# Interface edits in a minibinder against a TACK group nucleotidyltransferase domain protein

The target is a nucleotidyltransferase domain-containing protein from the TACK group.

Target sequence: MEVVRRRAAERRRVVEEARRWASSLSFKATAILVGSYARGDFNKWSDVDVLLITGELGGGPLERLRKVEAPPGYEVIVWTPEEFALLLKKGNPLALEAARSGVFLRDDYGLSSSPELRARSESPGSGSAKRVRSEA

Starting binder sequence: MSEELKILYKQRDILHKLTKAQNKIVQKIIQSGFKTVSEEEYEKQKKIAEFLMEMSMKTLDKIEEAKKQ

In silico complex, binder last:
């Protein structure tokens, strides 16, 4: 259908732009697209939601956010790698969302292949054991 | 699932929504170049962020404890 093609193209455009933005950051980072664009249920008012993981900005969460230049329409949350690991272990909703439906834009820390993230992306506590990608 | 655990999950979800909303407010302040909000107001936002993180962590810890019961 034409509507399906337009939505797929729009999502692809957003992901490509977000990858370019993430690649432009001058510090070591992992960047994960989350939210409606990652899930595919976006609308024309949706923000581009990014979980940005870096140990190189210093300060608390809001001080780190102050140091990131993001395009209009982006909503960025900045964690350290240690914060991400801890919050993922504890079942934080954003960390779980990143593990389950996140789209990696940049991955300097190698988090996409980490055992900790894999374990949480497959957890039944995150949803029924439905083998989300291979369900028949 | 216990009634305690149901309440804790609701708390977790509320805290998550508040944290996202608060982050969005802060990001708008930063994007405005502090034209609409003073440094003093920004410091209040930092205190709110610290409080929300603390409560979120405590709630997650209580969820793990409740699961063991």
């Amino acid at each position: 259908m034409e509507v399906v093609r337009r939505r797929a193209a729009e999502r692809r455009r957003v992901v490509e732009e977000a990858r370019r933005w993430a690649s432009s950051l001058s510090f070591k980072a992992t960047a994960i697209l989350v939210g409606s664009y990652a899930r595919g249920d976006f609308n024309k008012w949706s923000d581009v939601d990014v979980l940005l993981i870096t140990g190189e900005l210093g300060g608390g969460p809001l001080e780190r956010l102050r140091k990131v230049e993001a395009p209009p329409g982006y909503e960025v949350i900045v964690w350290t790698p240690e914060e991400f690991a801890l919050l993922l272990k504890k079942g934080n909703p954003l960390a779980l969302e990143a593990a389950r439906s996140g789209v990696f834009l940049r991955d300097d820390y190698g988090l996409s292949s980490s055992p900790e993230l894999r374990a949480r992306s497959e957890s039944p506590g995150s949803g029924s054991a439905k083998r989300v990608r291979s369900e028949a | 699932m216990s009634e305690e655990l149901k309440i804790l999950y609701k708390q977790r979800d509320i805290l998550h929504k508040l944290t996202k909303a608060q982050n969005k407010i802060v990001q708008k302040i930063i994007q405005s170049g502090f034209k609409t909000v003073s440094e003093e107001e920004y410091e209040k936002q930092k205190k709110i962020a610290e409080f929300l993180m603390e409560m979120s962590m405590k709630t997650l810890d209580k969820i793990e404890e409740a699961k063991k019961q």

All structures and changes in binding described here come from computation, not measurement.

## Round 1: Q31R + F34N

Binder Q31, on helix 1, only grazes target A70, P71 and Y74, while F34, in the loop, rests against target R66. The edited design ranks better and becomes the current lead. R31 merely brushes A70 and N34 has no lasting contact, although binder Y42 gains a hydrogen bond to the backbone of target E63. The contacts at the edited positions do not explain the gain.

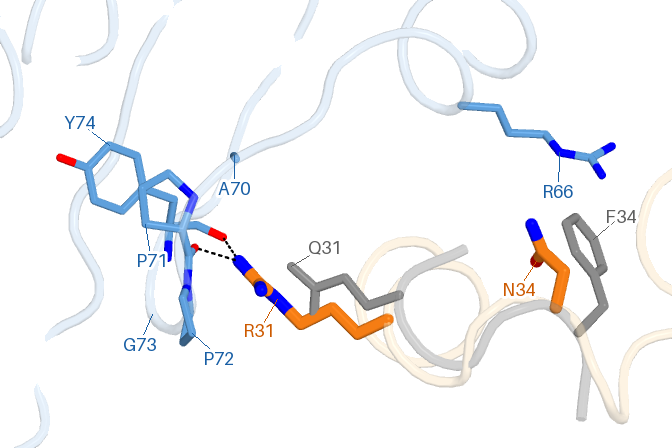
Q31R + F34N near target R66, A70 and Y74, with old side chains in gray, new ones in orange and target residues in blue. These views use one predicted model apiece and draw its polar contacts as dashes; some don't hold up in repeat predictions, and the text doesn't count them.

## Round 2: E39F + Y42I + K46R

On binder helix 2, E39 grazes target R66, Y42 lies against L62 and R66 and hydrogen-bonds to the L62 and E63 backbone, and K46 touches L62 and forms a salt bridge with E63. Predicted affinity is essentially unchanged, so the current lead stays. F39 and I42 make little or no contact, but R46 keeps the salt bridge. Preserving that positive charge may matter more than preserving the tyrosine.

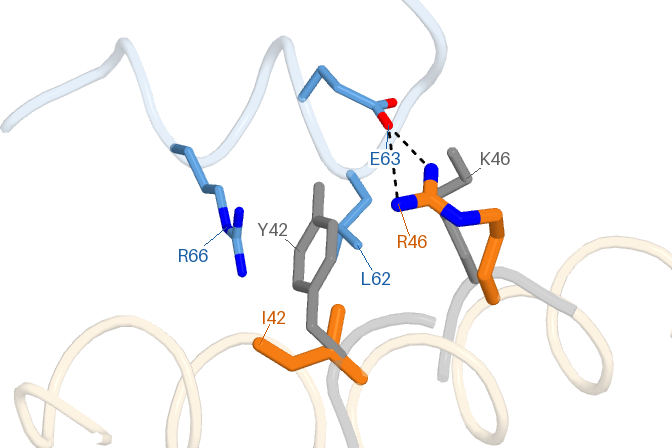
Y42I + K46R beside target L62, E63 and R66.

## Round 3: K24Q + I30V

On binder helix 1, K24 forms salt bridges with target D47 and E75, and I30 sits against target L65 and R66. The pair is predicted to be harmless but brings no gain and is not kept. V30 holds the same contacts with a smaller branched side chain. Q24 gives up the salt bridges, which suggests that they contribute little.

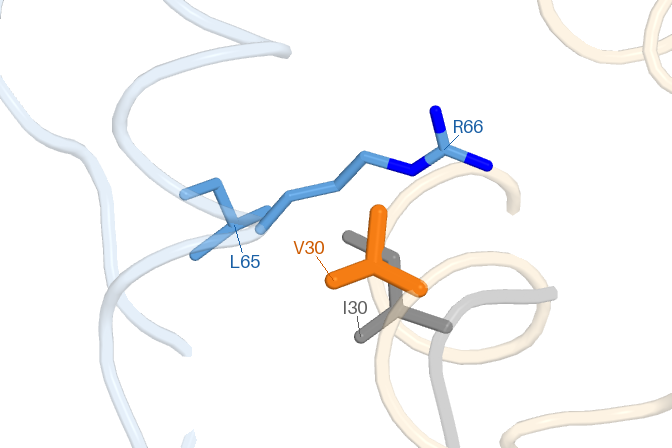
I30V beside target L65 and R66.

## Round 4: K44L

Binder K44, on helix 2, has no persistent contact with the target. The edit ranks worse and is dropped. L44 does not engage the target either, so the contacts leave this loss unexplained.

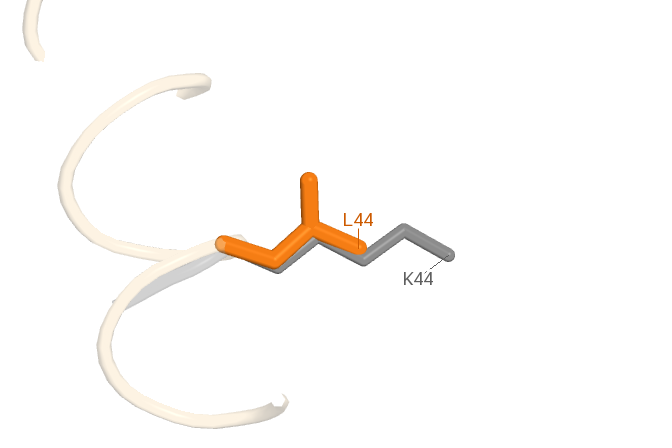
K44L, with no target residue near enough to draw.

## Round 5: V26I + Q27I + L60D

On binder helix 1, V26 contacts target L62, and Q27 contacts target L65 and E75. On helix 2, L60 lies against target K90, G91 and N92. The design ranks far worse, and no reliable binding arrangement emerges. A charge in place of leucine, or a branched nonpolar residue in place of glutamine, could be responsible, but the edits cannot be separated.

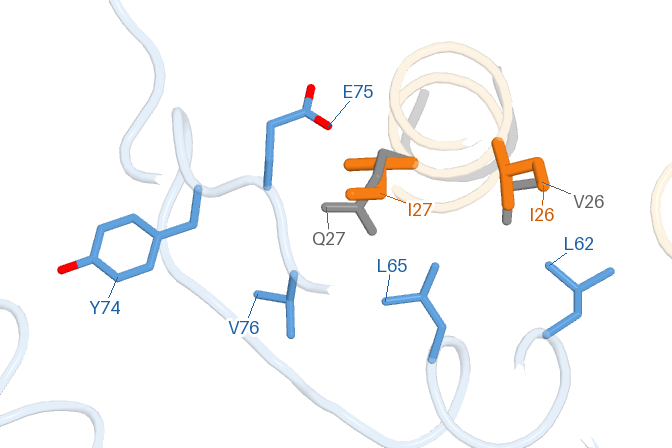
V26I + Q27I near target L62, L65 and E75.

## Round 6: T59V

Binder T59, on helix 2, makes no sustained target contact. The modelled interaction is about as strong as before, and the current lead stands. V59 also stays off the interface, which probably explains why exchanging a hydroxyl for a methyl group matters little.

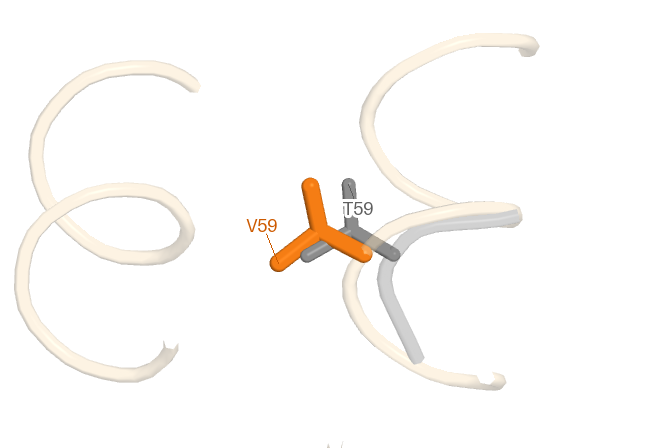
T59V, with no target residue within drawing distance.

## Round 7: K46Y

Binder K46 lies across target L62 and E63 and pairs with the charge of E63. Tyrosine is predicted to be harmful and is not retained. Y46 still touches L62, but the salt bridge disappears, as does the hydrogen bond from binder Y42 to the E63 backbone. Since arginine is tolerated in round 2, the likely requirement here is a positive charge.

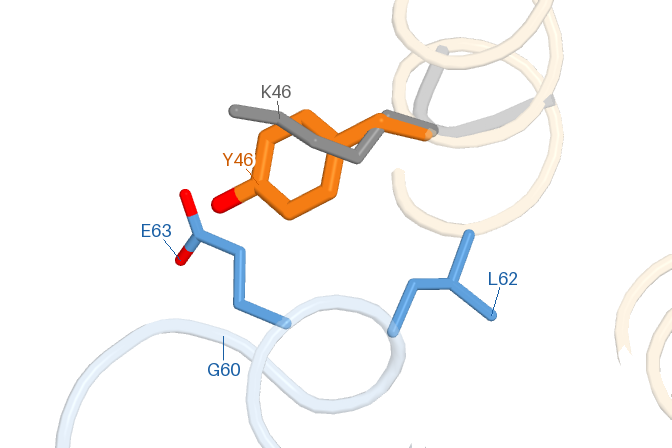
K46Y beside target G60, L62 and E63.

## Round 8: H16Q + Q27K

Binder H16, on helix 1, rests on target P93 and L94, and Q27 lies against target L65 and E75. Predicted affinity is much lower than for the current lead. Q16 reaches only P93, K27 trades the glutamine's packing for a hydrogen bond to the target Y74 backbone, and binder N23 loses contact with target I77. Looser packing along helix 1 is a plausible cause, though neither edit is tested alone.

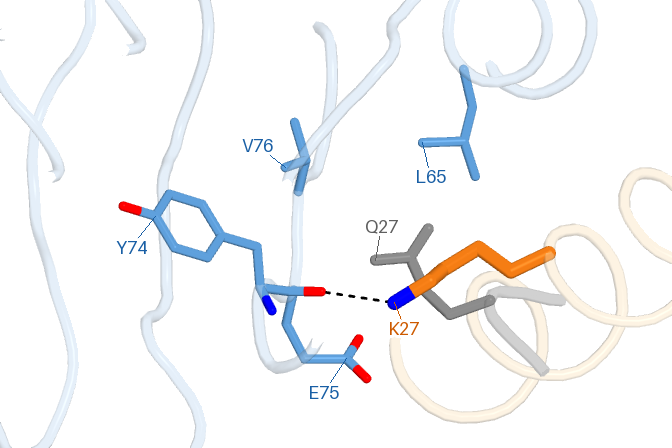
Q27K near target L65, Y74, E75 and V76.

## Round 9: N23H

Binder N23, on helix 1, touches I77 in a target strand. The modelled interaction gets stronger, and this design becomes the current lead. H23 keeps the I77 contact, reaches target L65, and hydrogen-bonds to target E75 and the backbone of V76. The larger ring seems to suit a site where nonpolar side chains adjoin polar backbone groups, since histidine can engage both.

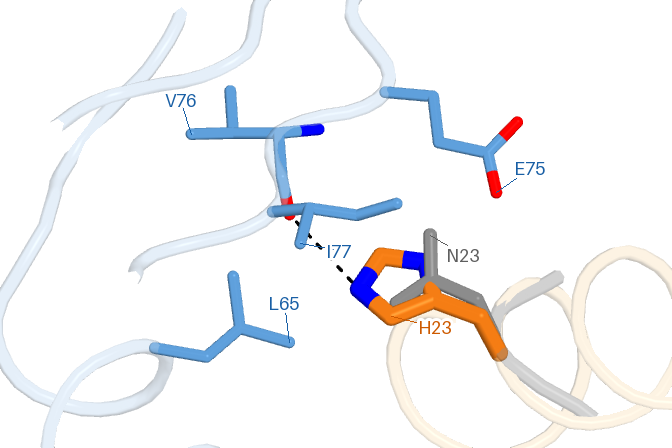
N23H among target L65, E75, V76 and I77.

## Round 10: R31H + Y42V

Binder R31 now hydrogen-bonds to the backbone of target Y74, while Y42 contacts target L62 and R66 and bonds to the E63 backbone. The variant ranks level with the current lead and is set aside. H31 turns to target L65, touching it and bonding to its backbone, and V42 retains only R66. The tyrosine again looks dispensable, although the new histidine contacts could offset its loss.

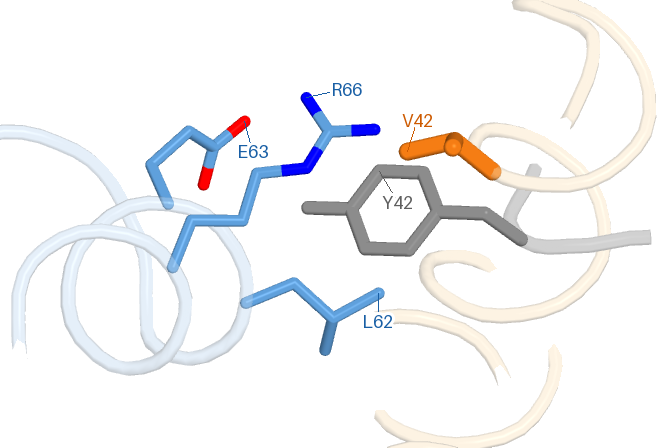
Y42V beside target L62, E63 and R66.

## Round 11: Y42N + K46Q + L60W

Binder Y42 touches target L62, E63 and R66, K46 meets L62 and forms the E63 salt bridge, and L60 covers target K90 to N92. The combination is predicted to be very harmful, and the binder can no longer be placed with confidence. Removing the charge at 46 probably contributes, as in round 7, and tryptophan may be too bulky at 60.

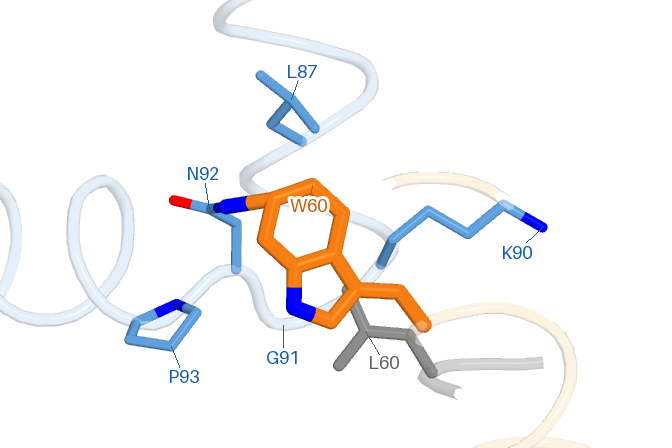
L60W near target L87, K90, G91 and N92.

## Round 12: H16K + K24M + S56N

Binder H16 contacts target P93 and L94, K24 pairs with target D47 and E75, and S56, on helix 2, has no regular partner. This design ranks far worse, with no dependable model of the complex. Because round 3 tolerates the loss of charge at 24, suspicion falls on replacing the histidine ring with a charged chain beside nonpolar residues. The other edits cannot be excluded.

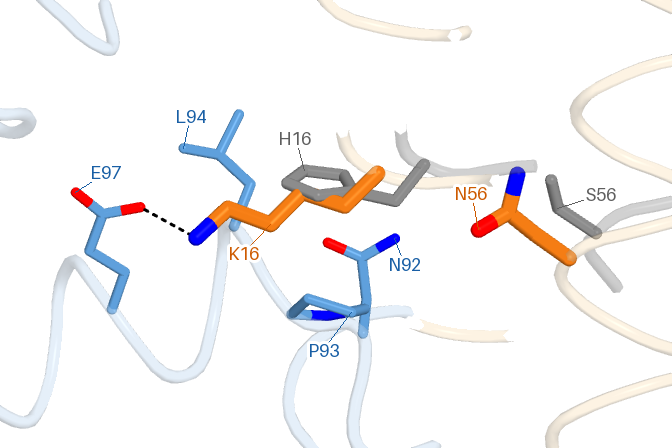
H16K + S56N near target N92, P93, L94 and E97.

## Round 13: N34F + E54Y + E64L

Binder N34, in the loop, and E54 and E64, on helix 2, all lack stable target contacts. Predicted affinity is higher, and all three edits pass into the current lead. The restored F34 rests on target R66, L64 lies against target K90, and Y54 stays off the interface. Binder M53 also gains target L62, while K24 loses its E75 salt bridge and Y42 its packing with L62 and R66. Nonpolar contact with the long arginine and lysine side chains may explain the gain, but no single edit can be credited.

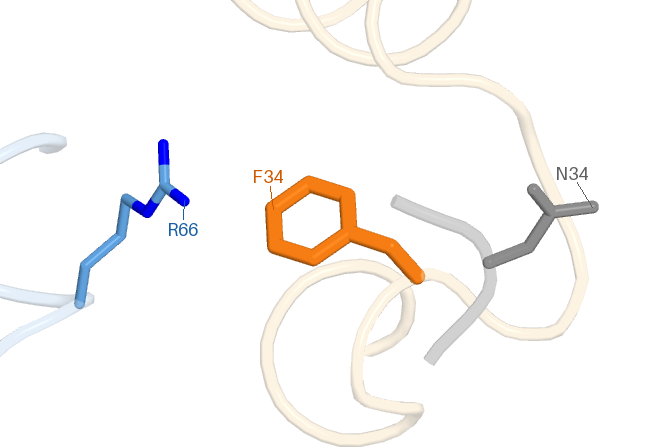
N34F beside target R66.

## Round 14: K46L + L60I

Binder K46 touches target L62 and pairs with E63, while L60 sits against target K90, G91 and N92. The modelled interaction gets much weaker, and the binder's placement becomes uncertain. Leucine cannot form the salt bridge, a likely part of the cost. Isoleucine may also fit poorly at 60 because it branches closer to the backbone.

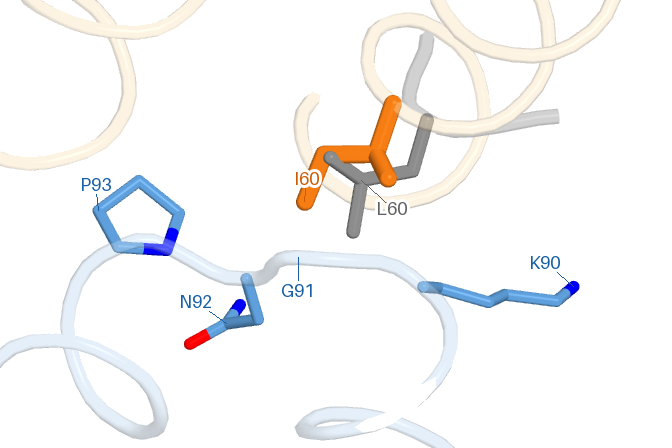
L60I near target K90, G91, N92 and P93.

## Round 15: E39Y

In the current lead, binder E39 forms a salt bridge with target R66. The edit is predicted to be harmless, with no gain, and is not carried forward. Y39 makes no lasting contact, while binder K24 picks up a contact with target E75. The E39 salt bridge therefore appears to add little.

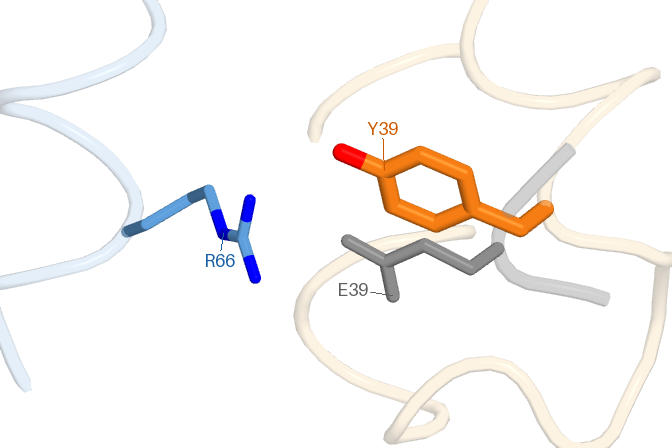
E39Y beside target R66.

## Round 16: Q27N + I30K + E50L

Binder Q27 contacts target L65 and E75 and hydrogen-bonds to the Y74 and V76 backbone. I30 rests on target L65 and R66, and E50, on helix 2, grazes L62. Predicted affinity is far lower.

The binder shifts: N27 only skims the target, K30 touches L65 and bonds to the target V68 backbone, and L50 has no steady partner. Binder V26 and Y42 gain contacts, but H23 loses target L65, R31 loses Y74 and M53 loses L62. Asparagine may be too short to reach the strand backbone, although K30 could also drive the shift.

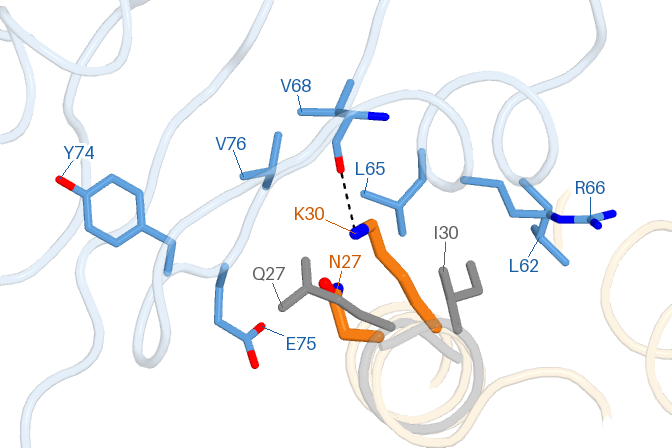
Q27N + I30K near target L65, R66, V68, Y74 and V76.

## Round 17: K20S + H23D

Binder K20, on helix 1, lightly brushes target D49 and E75, while H23 contacts target L65 and I77 and bonds to the V76 backbone. The pair ranks far worse and yields no trustworthy complex. Together the edits make the binder more negative beside acidic target residues and remove the ring favored in round 9, and either effect could contribute.

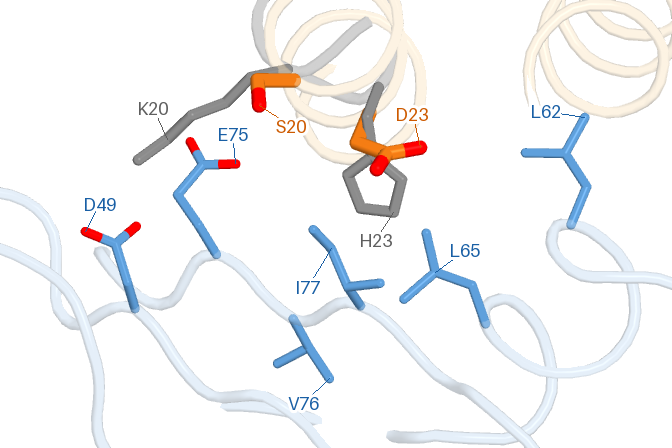
K20S + H23D near target D49, L65, E75, V76 and I77.

## Round 18: L60V + D61A + L64R

All three binder residues meet target K90: L60 and L64 lie against it, and D61 forms a salt bridge with it. L60 also touches target G91 and N92. The edits are predicted to be strongly harmful, leaving no well-defined binding mode. They probably dismantle the site around K90 by shrinking one leucine, removing the opposite charge and introducing a like one.

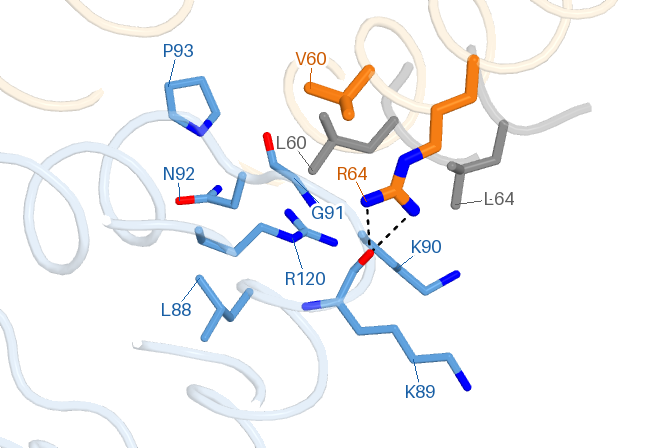
L60V + L64R near target K89, K90, G91 and N92.

## Round 19: Q27M + R31I + L60F

Binder Q27 touches target L65 and E75 and bonds to the Y74 and V76 backbone, R31 also bonds to the Y74 backbone, and L60 covers target K90 to N92. The modelled interaction gets far weaker, and the current lead stays. The binder sits differently, with M27 on target W45, F60 on target E69 to P72, and I31 without a steady partner. Neither new side chain on helix 1 can donate a hydrogen bond, which may release the strand, but the larger residue at 60 could share responsibility.

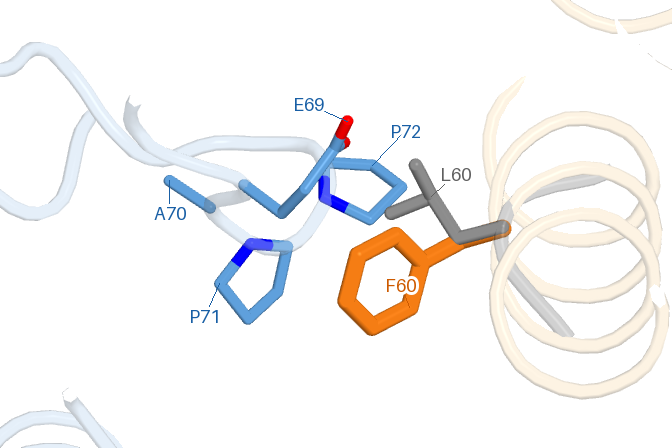
L60F near target E69, A70, P71 and P72, with the old binder overlaid on the new pose.

## Final design

The best design is the lead from round 13. It carries N23H + Q31R + E54Y + E64L, with position 34 returned to its original phenylalanine. It ranks far better than the starting design, and its interface is predicted with confidence.

Final binder sequence: MSEELKILYKQRDILHKLTKAQHKIVQKIIRSGFKTVSEEEYEKQKKIAEFLMYMSMKTLDKILEAKKQ

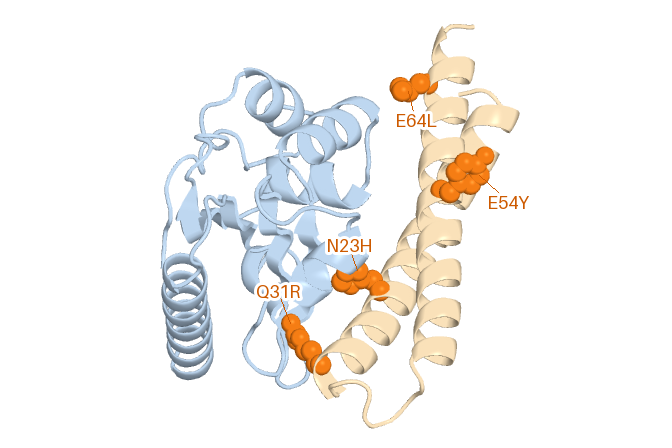
The final complex, with the target in pale blue, the binder in pale orange and side chains that differ from the start as orange spheres.

## What the target favors

On binder helix 1, the predictions favor side chains that both pack and hydrogen-bond along the target strand from Y74 to I77. Histidine at 23 is the one improvement traced to a single edit. Glutamine at 27 and histidine at 16, the latter against target P93 and L94, also appear important, although their replacements all come with other edits. Binder V26 and I30 supply nonpolar contact with target L62 and L65, and valine also serves at 30.

On helix 2, the predictions favor lysine or arginine at 46, opposite target E63, and a group of M57, L60, D61 and L64 that offers target K90 both nonpolar surface and a negative charge. Every design that replaces L60 ranks far worse, though always alongside other edits.

Binder positions 24, 39, 42 and 59 tolerate some substitutions, so a modelled salt bridge or hydrogen bond is not always needed. Conversely, K44L shows that an edit outside the interface can lower predicted affinity. The predictions argue against removing the positive charge at 46, adding negative charge around 23, replacing H16, Q27 or L60, and stripping the contacts around target K90.